Mutating a minibinder against a LytTR family regulator

A phenylalanine on a strand of the target, a LytTR family transcriptional regulator from Spirosoma validum, offers its ring to a helical binder of 63 residues. All structures and effects on binding described here are computed, so they are plausible estimates and not measurements.

Target sequence: MKAVGKVFTYKPAVPLTSPLAAEEPFLFVKEDRQLIRVSLREIISLESLRDYVKITTSTQQIVTRQTLGYYEELLPGEQFLRIHRSFIVAKAKIISMTESRINVPGQMLPIGRYYKPRVLEQLQVRELL

Starting binder: QNERAANELLFYFHMMLINGRPSREQREELIRRFRKFLKSDGLSKFYRRQIRIALKEIKRENQ

Folding the sequences together gives this model.
């Protein structure tokens, strides 16, 4: 079996064929030996799982060896909010919230005590509009 | 424009990491090219953050 090219050339080839797609904000995420192009608009949430971060989008879940802090630094703060030591959510994907939880598609996520003041500040104005 | 070119360089950087460890010369060239983009005024904050993080990654992996 000589499938070496299959490992490196078959999966990481991100389809960069559309100029319009190149203008949409995205980031590259490494999952195993694949490089996956992830649109910021599709991201719903990021969850810390020990040595990994699980990124949930509208179409898939991607698991990458990274810290949540790495993504907190990388992602634009006007679009993404750290709500817990273990969670970042996309503000545009928030359906509703309570004093202790944030509802996004398919998930009800806790708000950490340390994060609550900023979360309430950032979301009370936006959620009422 | 600058964002398309930055995306191409970021793609190249990430592919190099997947495919193996770049040489010192390759890392130095990437650093030089990334810094050149950071000096330009045509990039959004999001792409500037991506480039800054990539620079941290390259410097951390000194051989």
């Amino acid at each position: 079996m000589k499938a070496v090219g299959k490992v490196f050339t078959y999966k990481p080839a991100v389809p960069l064929t559309s100029p319009l797609a190149a203008e949409e904000p995205f980031l590259f995420v490494k999952e195993d030996r694949q490089l996956i192009r992830v649109s910021l608009r599709e991201i719903i949430s990021l969850e810390s799982l020990r040595d990994y971060v699980k990124i949930t989008t509208s179409t898939q879940q991607i698991v990458t060896r990274q810290t949540l802090g790495y993504y907190e630094e990388l992602l634009p703060g006007e679009q993404f909010l750290r709500i817990h030591r273990s969670f970042i959510v996309a503000k545009a994907k928030i359906i509703s919230m309570t004093e202790s939880r944030i509802n996004v598609p398919g998930q009800m996520l806790p708000i950490g005590r340390y994060y609550k003041p900023r979360v309430l500040e950032q979301l009370q104005v936006r959620e009422l509009l | 424009q600058n964002e398309r070119a930055a995306n191409e360089l970021l793609f190249y950087f990430h592919m190099m990491l997947i495919n193996g460890r770049p040489s010192r010369e390759q890392r130095e060239e990437l650093i030089r090219r990334f810094r050149k983009f950071l000096k330009s005024d045509g990039l959004s904050k999001f792409y500037r953050r991506q480039i800054r993080i990539a620079l941290k990654e390259i410097k951390r992996e000194n051989q």

That ring is target Phe28, which meets the binder's first helix, as does target Leu35. The third helix runs from target Pro25 across to target Tyr70 and Leu74. Below, residues belong to the binder unless marked as the target's, and the parent sequence is the best design so far.

Introducing Phe11Val + Arg49Lys lowers predicted affinity. In the parent sequence, Phe11 rests on target Phe28 and Leu35, while Arg49 hydrogen-bonds to the backbone of target Leu74. The mutant cannot be placed reliably, so the idea that shorter side chains lose these contacts is only an inference. Neither mutation is kept.

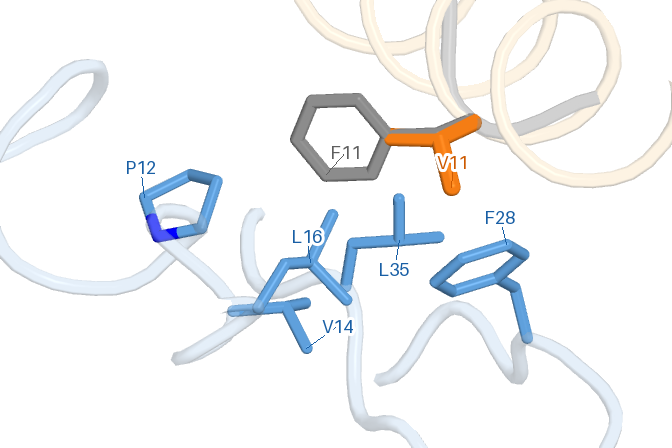
Phe11Val, laid onto the parent's pose near target Phe28 and Leu35, with the old side chain gray, the new one orange and target residues blue. Only one of the repeated predictions is pictured each time, with dashes for its possible hydrogen bonds; only those that persist from model to model count as bonds in the text.

Asn7Ile is predicted to bind more tightly than the parent sequence. Asn7, in the first helix, touches only target Phe26, whereas isoleucine reaches target Phe28 too. A nonpolar side chain probably suits these rings better. Although Arg49 loses its hydrogen bond, Ile7 is carried forward.

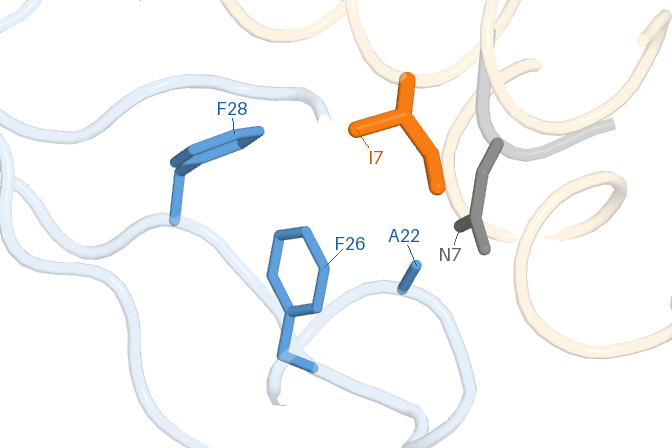
Asn7Ile beside target Phe26 and Phe28.

After Ile18Tyr + Phe46Ile, the binder is expected to lose affinity. Ile18, in the first helix, lies against target Lys30, Arg33 and Leu35, and Phe46, in the third, covers a nonpolar patch including target Pro25 and Leu40. No dependable pose emerges to show which change is responsible, and both are dropped.

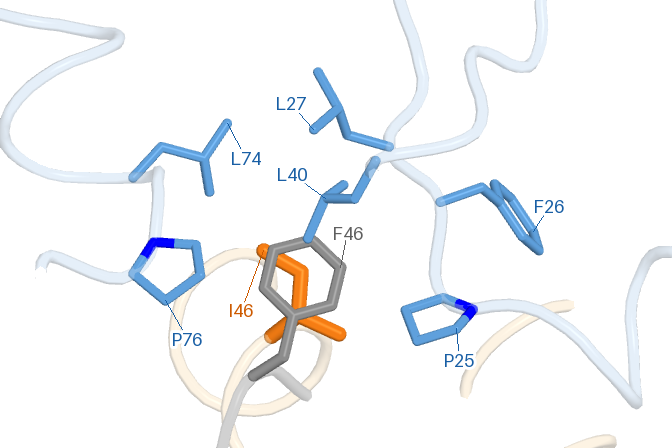
Phe46Ile among target Pro25, Phe26, Leu27 and Leu40.

The thing to know about Phe46Tyr + Arg49Trp is that it greatly weakens the modelled interaction. It adds a hydroxyl at that nonpolar patch and a bulky ring where Arg49 meets target Leu74. Crowding is plausible, but the mutant's placement is uncertain. The parent sequence stays.

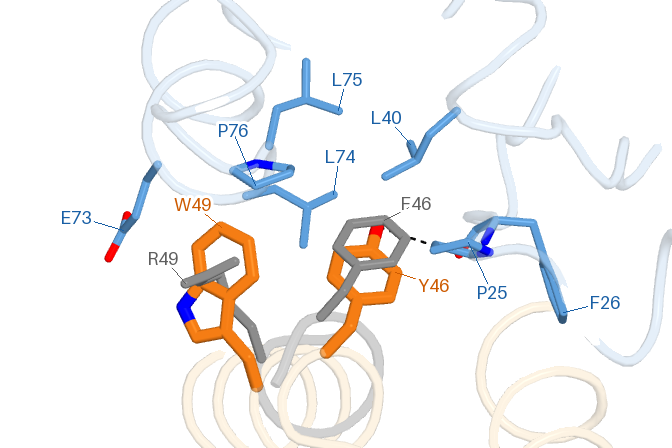
Phe46Tyr + Arg49Trp near target Pro25, Leu40 and Leu74.

Introducing Ser44Asn raises predicted affinity, and it is kept. Neither residue at this loop position holds a lasting contact with the target. Nearby Phe46 gains packing against target Leu74, so the benefit may be indirect.

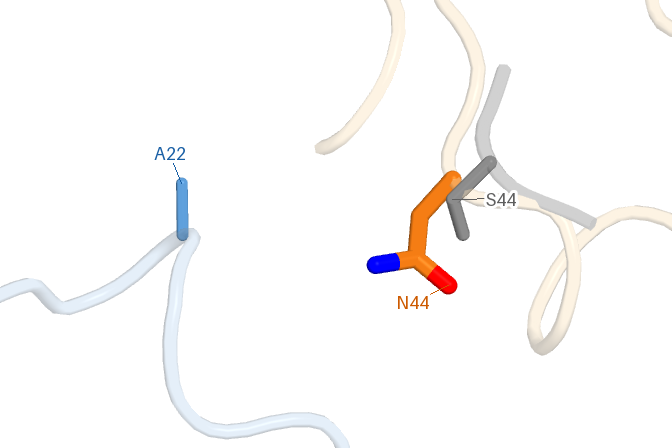
Ser44Asn with target Ala22.

Arg21Ala + Phe46Val + Ile53Gln is modelled as tighter than the parent sequence, and all three are adopted. Loop position 21 engages nothing on the target either way. Val46 retains only target Pro25 and Leu40, and Gln53 keeps target Tyr70 while giving up target Glu73 and Leu74. Ile18 also leaves target Leu35. In exchange, Arg49 and Gln50 gain hydrogen bonds to the backbone of target Leu75 and Phe28, respectively. The third helix may settle more favorably, though no single mutation can take the credit.

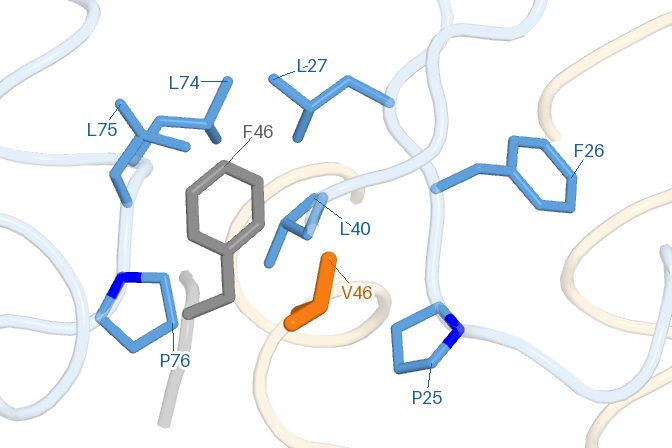
Phe46Val near target Pro25, Phe26 and Leu40.

After Glu3Ser + Ile18Leu + Arg24Glu, computed affinity falls, so the parent sequence stands. Leu18 touches target Lys30 and Arg33 just as isoleucine does, and positions 3 and 24, in the first and second helices, have no stable partner before or after. The contacts do not explain this loss.

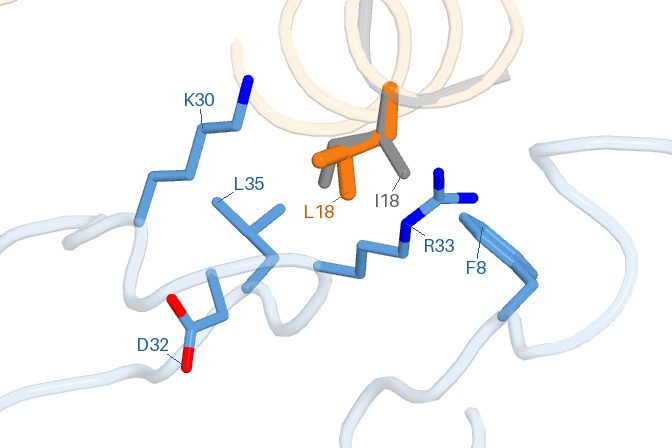
Ile18Leu near target Lys30 and Arg33, with the old binder laid onto the new pose.

The point about Ser40Asn + Leu43Val + Lys45Glu is that it strengthens the predicted interaction. Loop positions 40 and 43 still make no persistent target contact, and the charge reversal in the third helix removes the salt bridge from Lys45 to target Glu78. Nothing here accounts for the gain, but all three go forward.

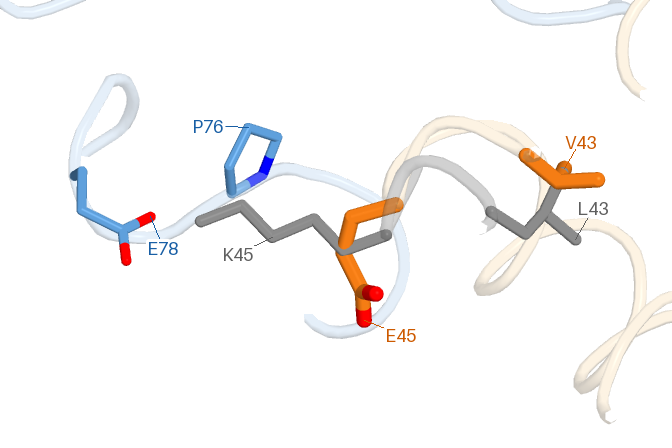
Leu43Val + Lys45Glu with target Pro76 and Glu78.

Introducing Arg48Lys leaves predicted affinity about the same. This third-helix position keeps its positive charge and engages the target in neither form. Glu3 comes close to the like charge of target Glu23, with no evident net cost. The mutation is not retained.

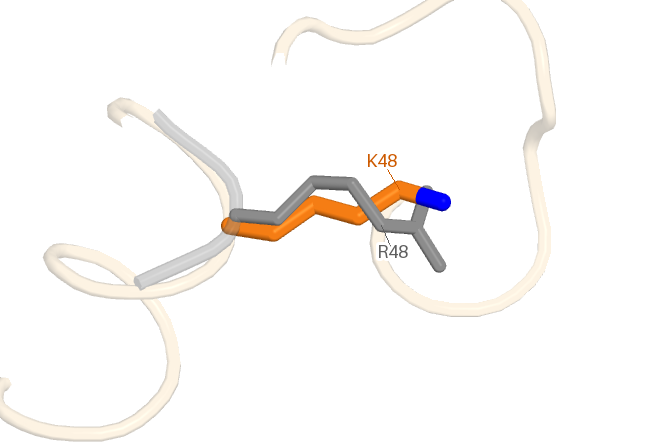
Arg48Lys, with no target residue close enough to draw.

Arg4Leu + Ile18Glu + Tyr47Gly is predicted to bind far more loosely, and is discarded. In the parent sequence, Arg4 only grazes target Ser18, but Ile18 leans on target Lys30 and Arg33. Tyr47 lies against target Pro25 and Phe26 and hydrogen-bonds to the latter's backbone. Glycine removes that side chain and tends to destabilize helices, while glutamate puts charge at a packing position. Either could matter, and there is no trustworthy pose to decide.

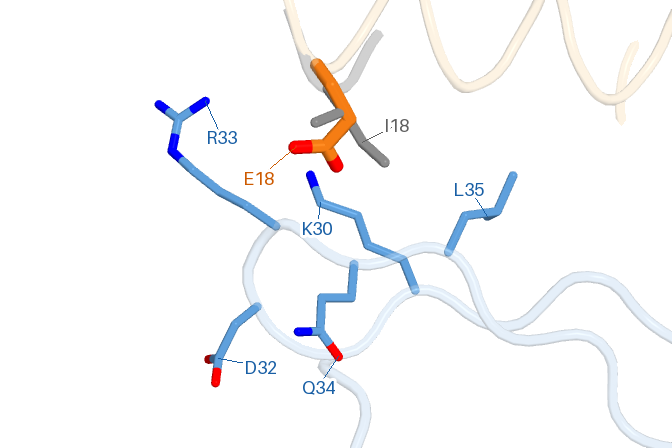
Ile18Glu, laid onto the parent's pose near target Lys30, Asp32 and Arg33.

After Arg49Lys + Gln50Glu + Glu57Asp, a large loss of affinity is expected, and none is kept. Glu57 only brushes target Tyr70, but Arg49 bonds to the backbone of target Leu75, and Gln50 to that of target Phe26 and Phe28. Glutamine's amide can both donate and accept hydrogen bonds, whereas charged glutamate only accepts. That could break the pairing with the strand, although the mutant's position is unresolved.

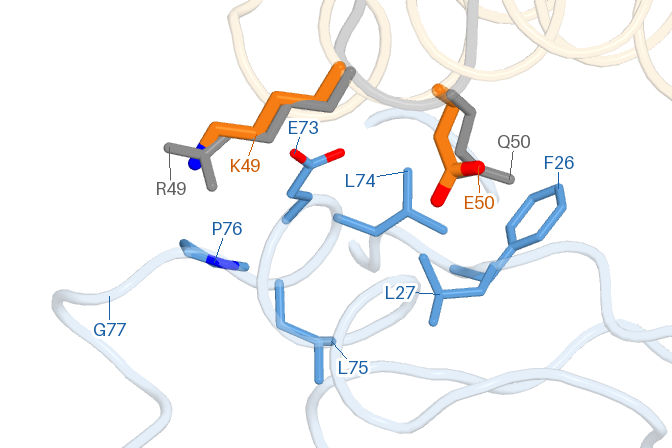
Arg49Lys + Gln50Glu, laid onto the parent's pose near target Phe26, Leu74 and Leu75.

The thing to know about Asn19Arg is that it leaves the modelled interaction essentially alone. Asn19, in the first helix, has no regular partner, and arginine just skims target Arg33. Ile18 regains target Leu35 without a clear benefit, so Asn19 stays.

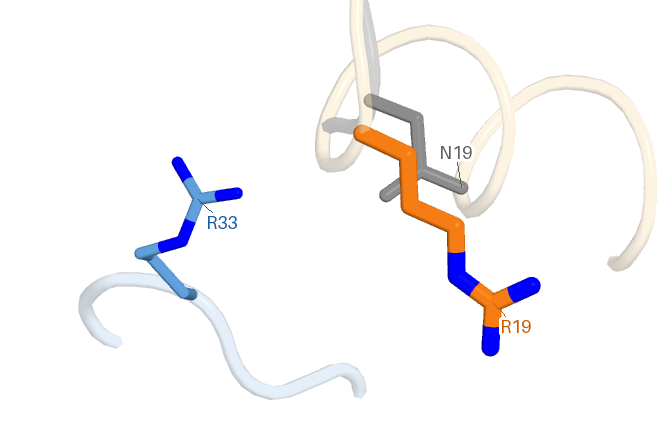
Asn19Arg beside target Arg33.

Introducing Glu3Asp + Phe11Thr + Ile18Ser lowers predicted affinity. Position 3 loses a marginal contact with target Ala22. Where the parent's side chains pack, Thr11 scarcely reaches target Phe28 and Arg37, and Ser18 only grazes target Lys30. The binder shifts, taking Ile7 off target Phe28 and Met15 off target Leu35. Small polar residues seem to cover this surface poorly, and the mutant is dropped.

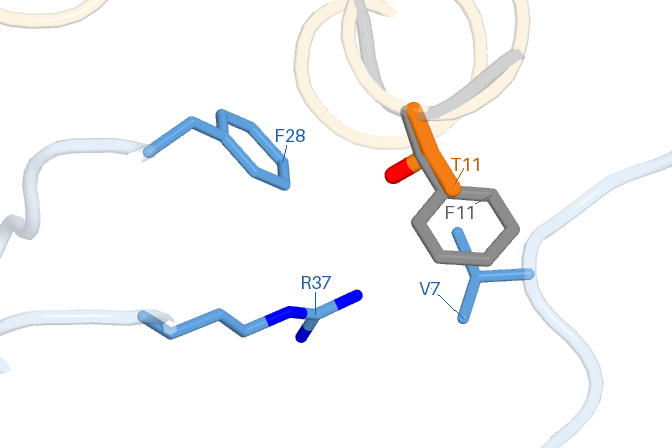
Phe11Thr near target Phe28 and Arg37, with the old binder laid onto the new pose.

Lys56Arg is predicted to be about as tight as the parent sequence. Both residues form a salt bridge from the third helix to target Glu73, suggesting that either positive group serves. Lys56 remains.

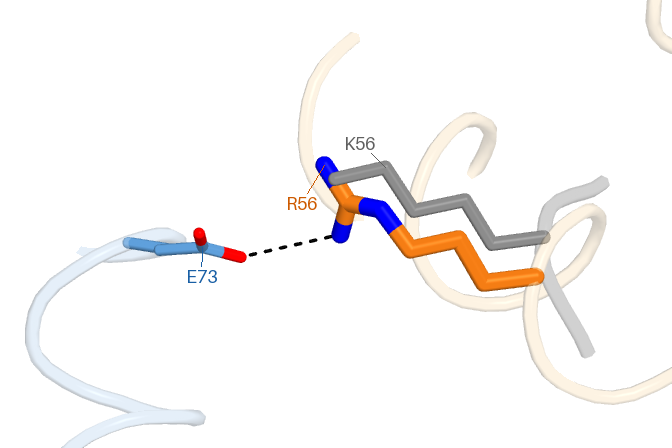
Lys56Arg beside target Glu73.

After Leu10Ala + Ile18Asp, computed affinity drops sharply. Ala10 still touches target Phe28, but Asp18 loses the packing on target Lys30 and Arg33 and a backbone hydrogen bond to the latter. The binder moves, with Leu9 and Phe13 replacing Ile7 and Phe11 on target Phe28, as if the first helix presents a different face. Neither mutation is kept.

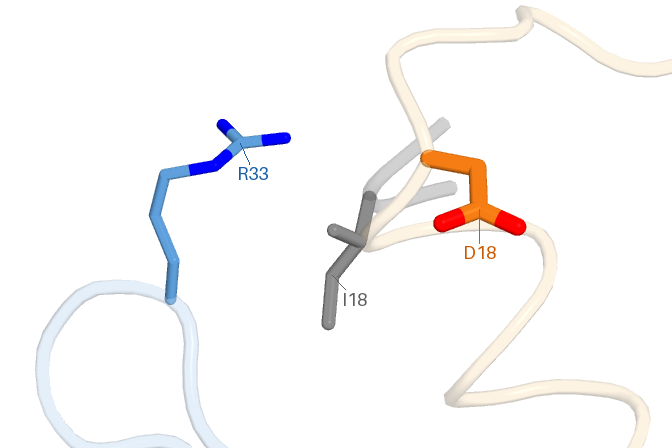
Ile18Asp near target Arg33, with the old binder laid onto the new pose.

The point about Phe11His + Leu17Val is that it strengthens the predicted interaction, and both are adopted. His11 preserves the packing on target Phe28 and Leu35, and Val17 adds a faint contact with target Lys30 that leucine lacks. A flat ring may be what position 11 needs, which would fit the valine and threonine mutants, but the gain cannot be assigned to either mutation alone.

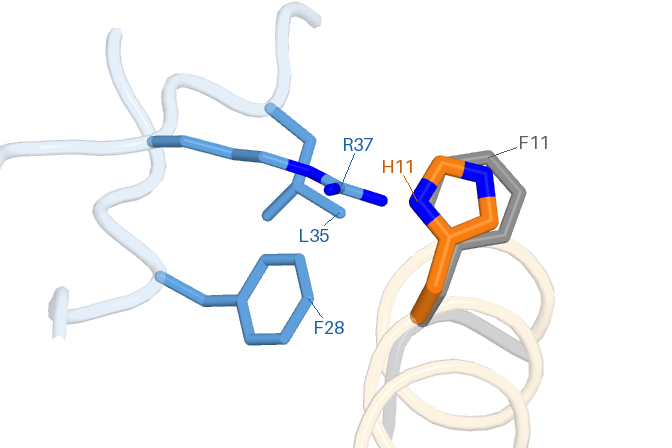
Phe11His among target Phe28, Leu35 and Arg37.

Introducing Ile18Gln + Asn19Ser + Lys56His lowers predicted affinity. Gln18 touches target Arg33 and bonds to its backbone, but gives up the current parent's contacts with target Lys30 and Leu35. Ser19 loses a light touch on target Arg33, and His56 loses the salt bridge to target Glu73. The lost packing and charge pairing could both contribute, and the parent sequence stands.

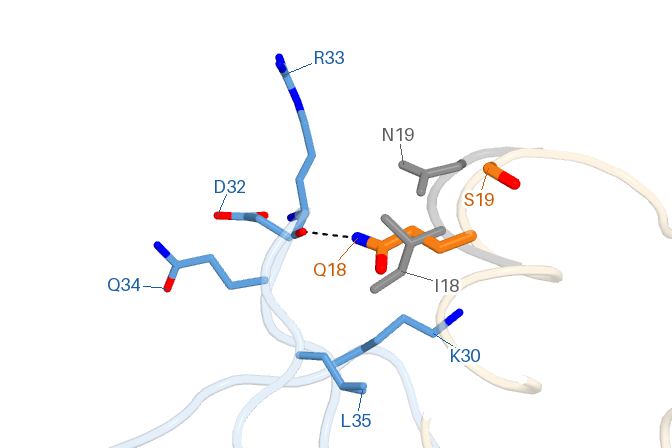
Ile18Gln + Asn19Ser near target Lys30, Arg33 and Leu35.

The best design overall carries Asn7Ile + Phe11His + Leu17Val + Arg21Ala + Ser40Asn + Leu43Val + Ser44Asn + Lys45Glu + Phe46Val + Ile53Gln. It is predicted to bind far better than the starting binder, with a confidently modelled interface.

Final binder: QNERAAIELLHYFHMMVINGAPSREQREELIRRFRKFLKNDGVNEVYRRQIRQALKEIKRENQ

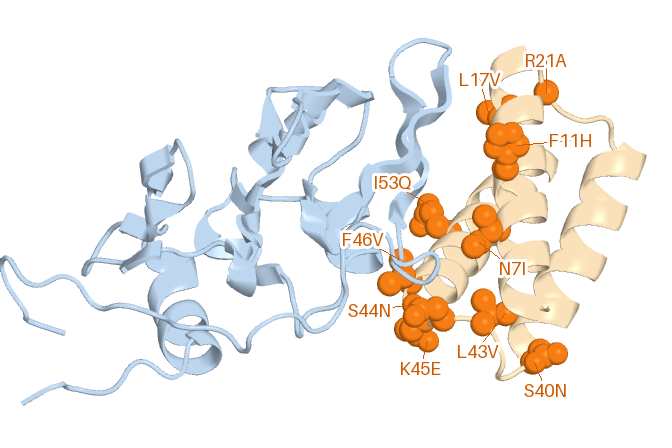
The final complex, with the target pale blue, the binder pale orange and side chains that differ from the start as orange spheres.

On the first helix, the predictions favor a largely nonpolar face over target Phe26, Phe28 and Leu35, built from Ile7, Leu10, a ring at position 11, His14 and Met15. Ile7 has the cleanest support because it is tested alone. Isoleucine also appears preferred at position 18, against target Lys30, Arg33 and Leu35. Every mutant replacing it fares worse, the acidic ones most of all despite the positive charges nearby, though each carries other mutations.

On the third helix, the predictions favor hydrogen bonds to the target's backbone from Tyr47, Arg49 and Gln50, plus a positive residue at position 56 facing target Glu73. Compact Val46 and polar Gln53 are accommodated together, so more nonpolar packing is not always preferred. The changes to avoid, all judged from combined mutations, are small residues at position 11, polar or acidic ones at 18, added bulk at 46 and 49 together, glycine at 47 and glutamate at 50.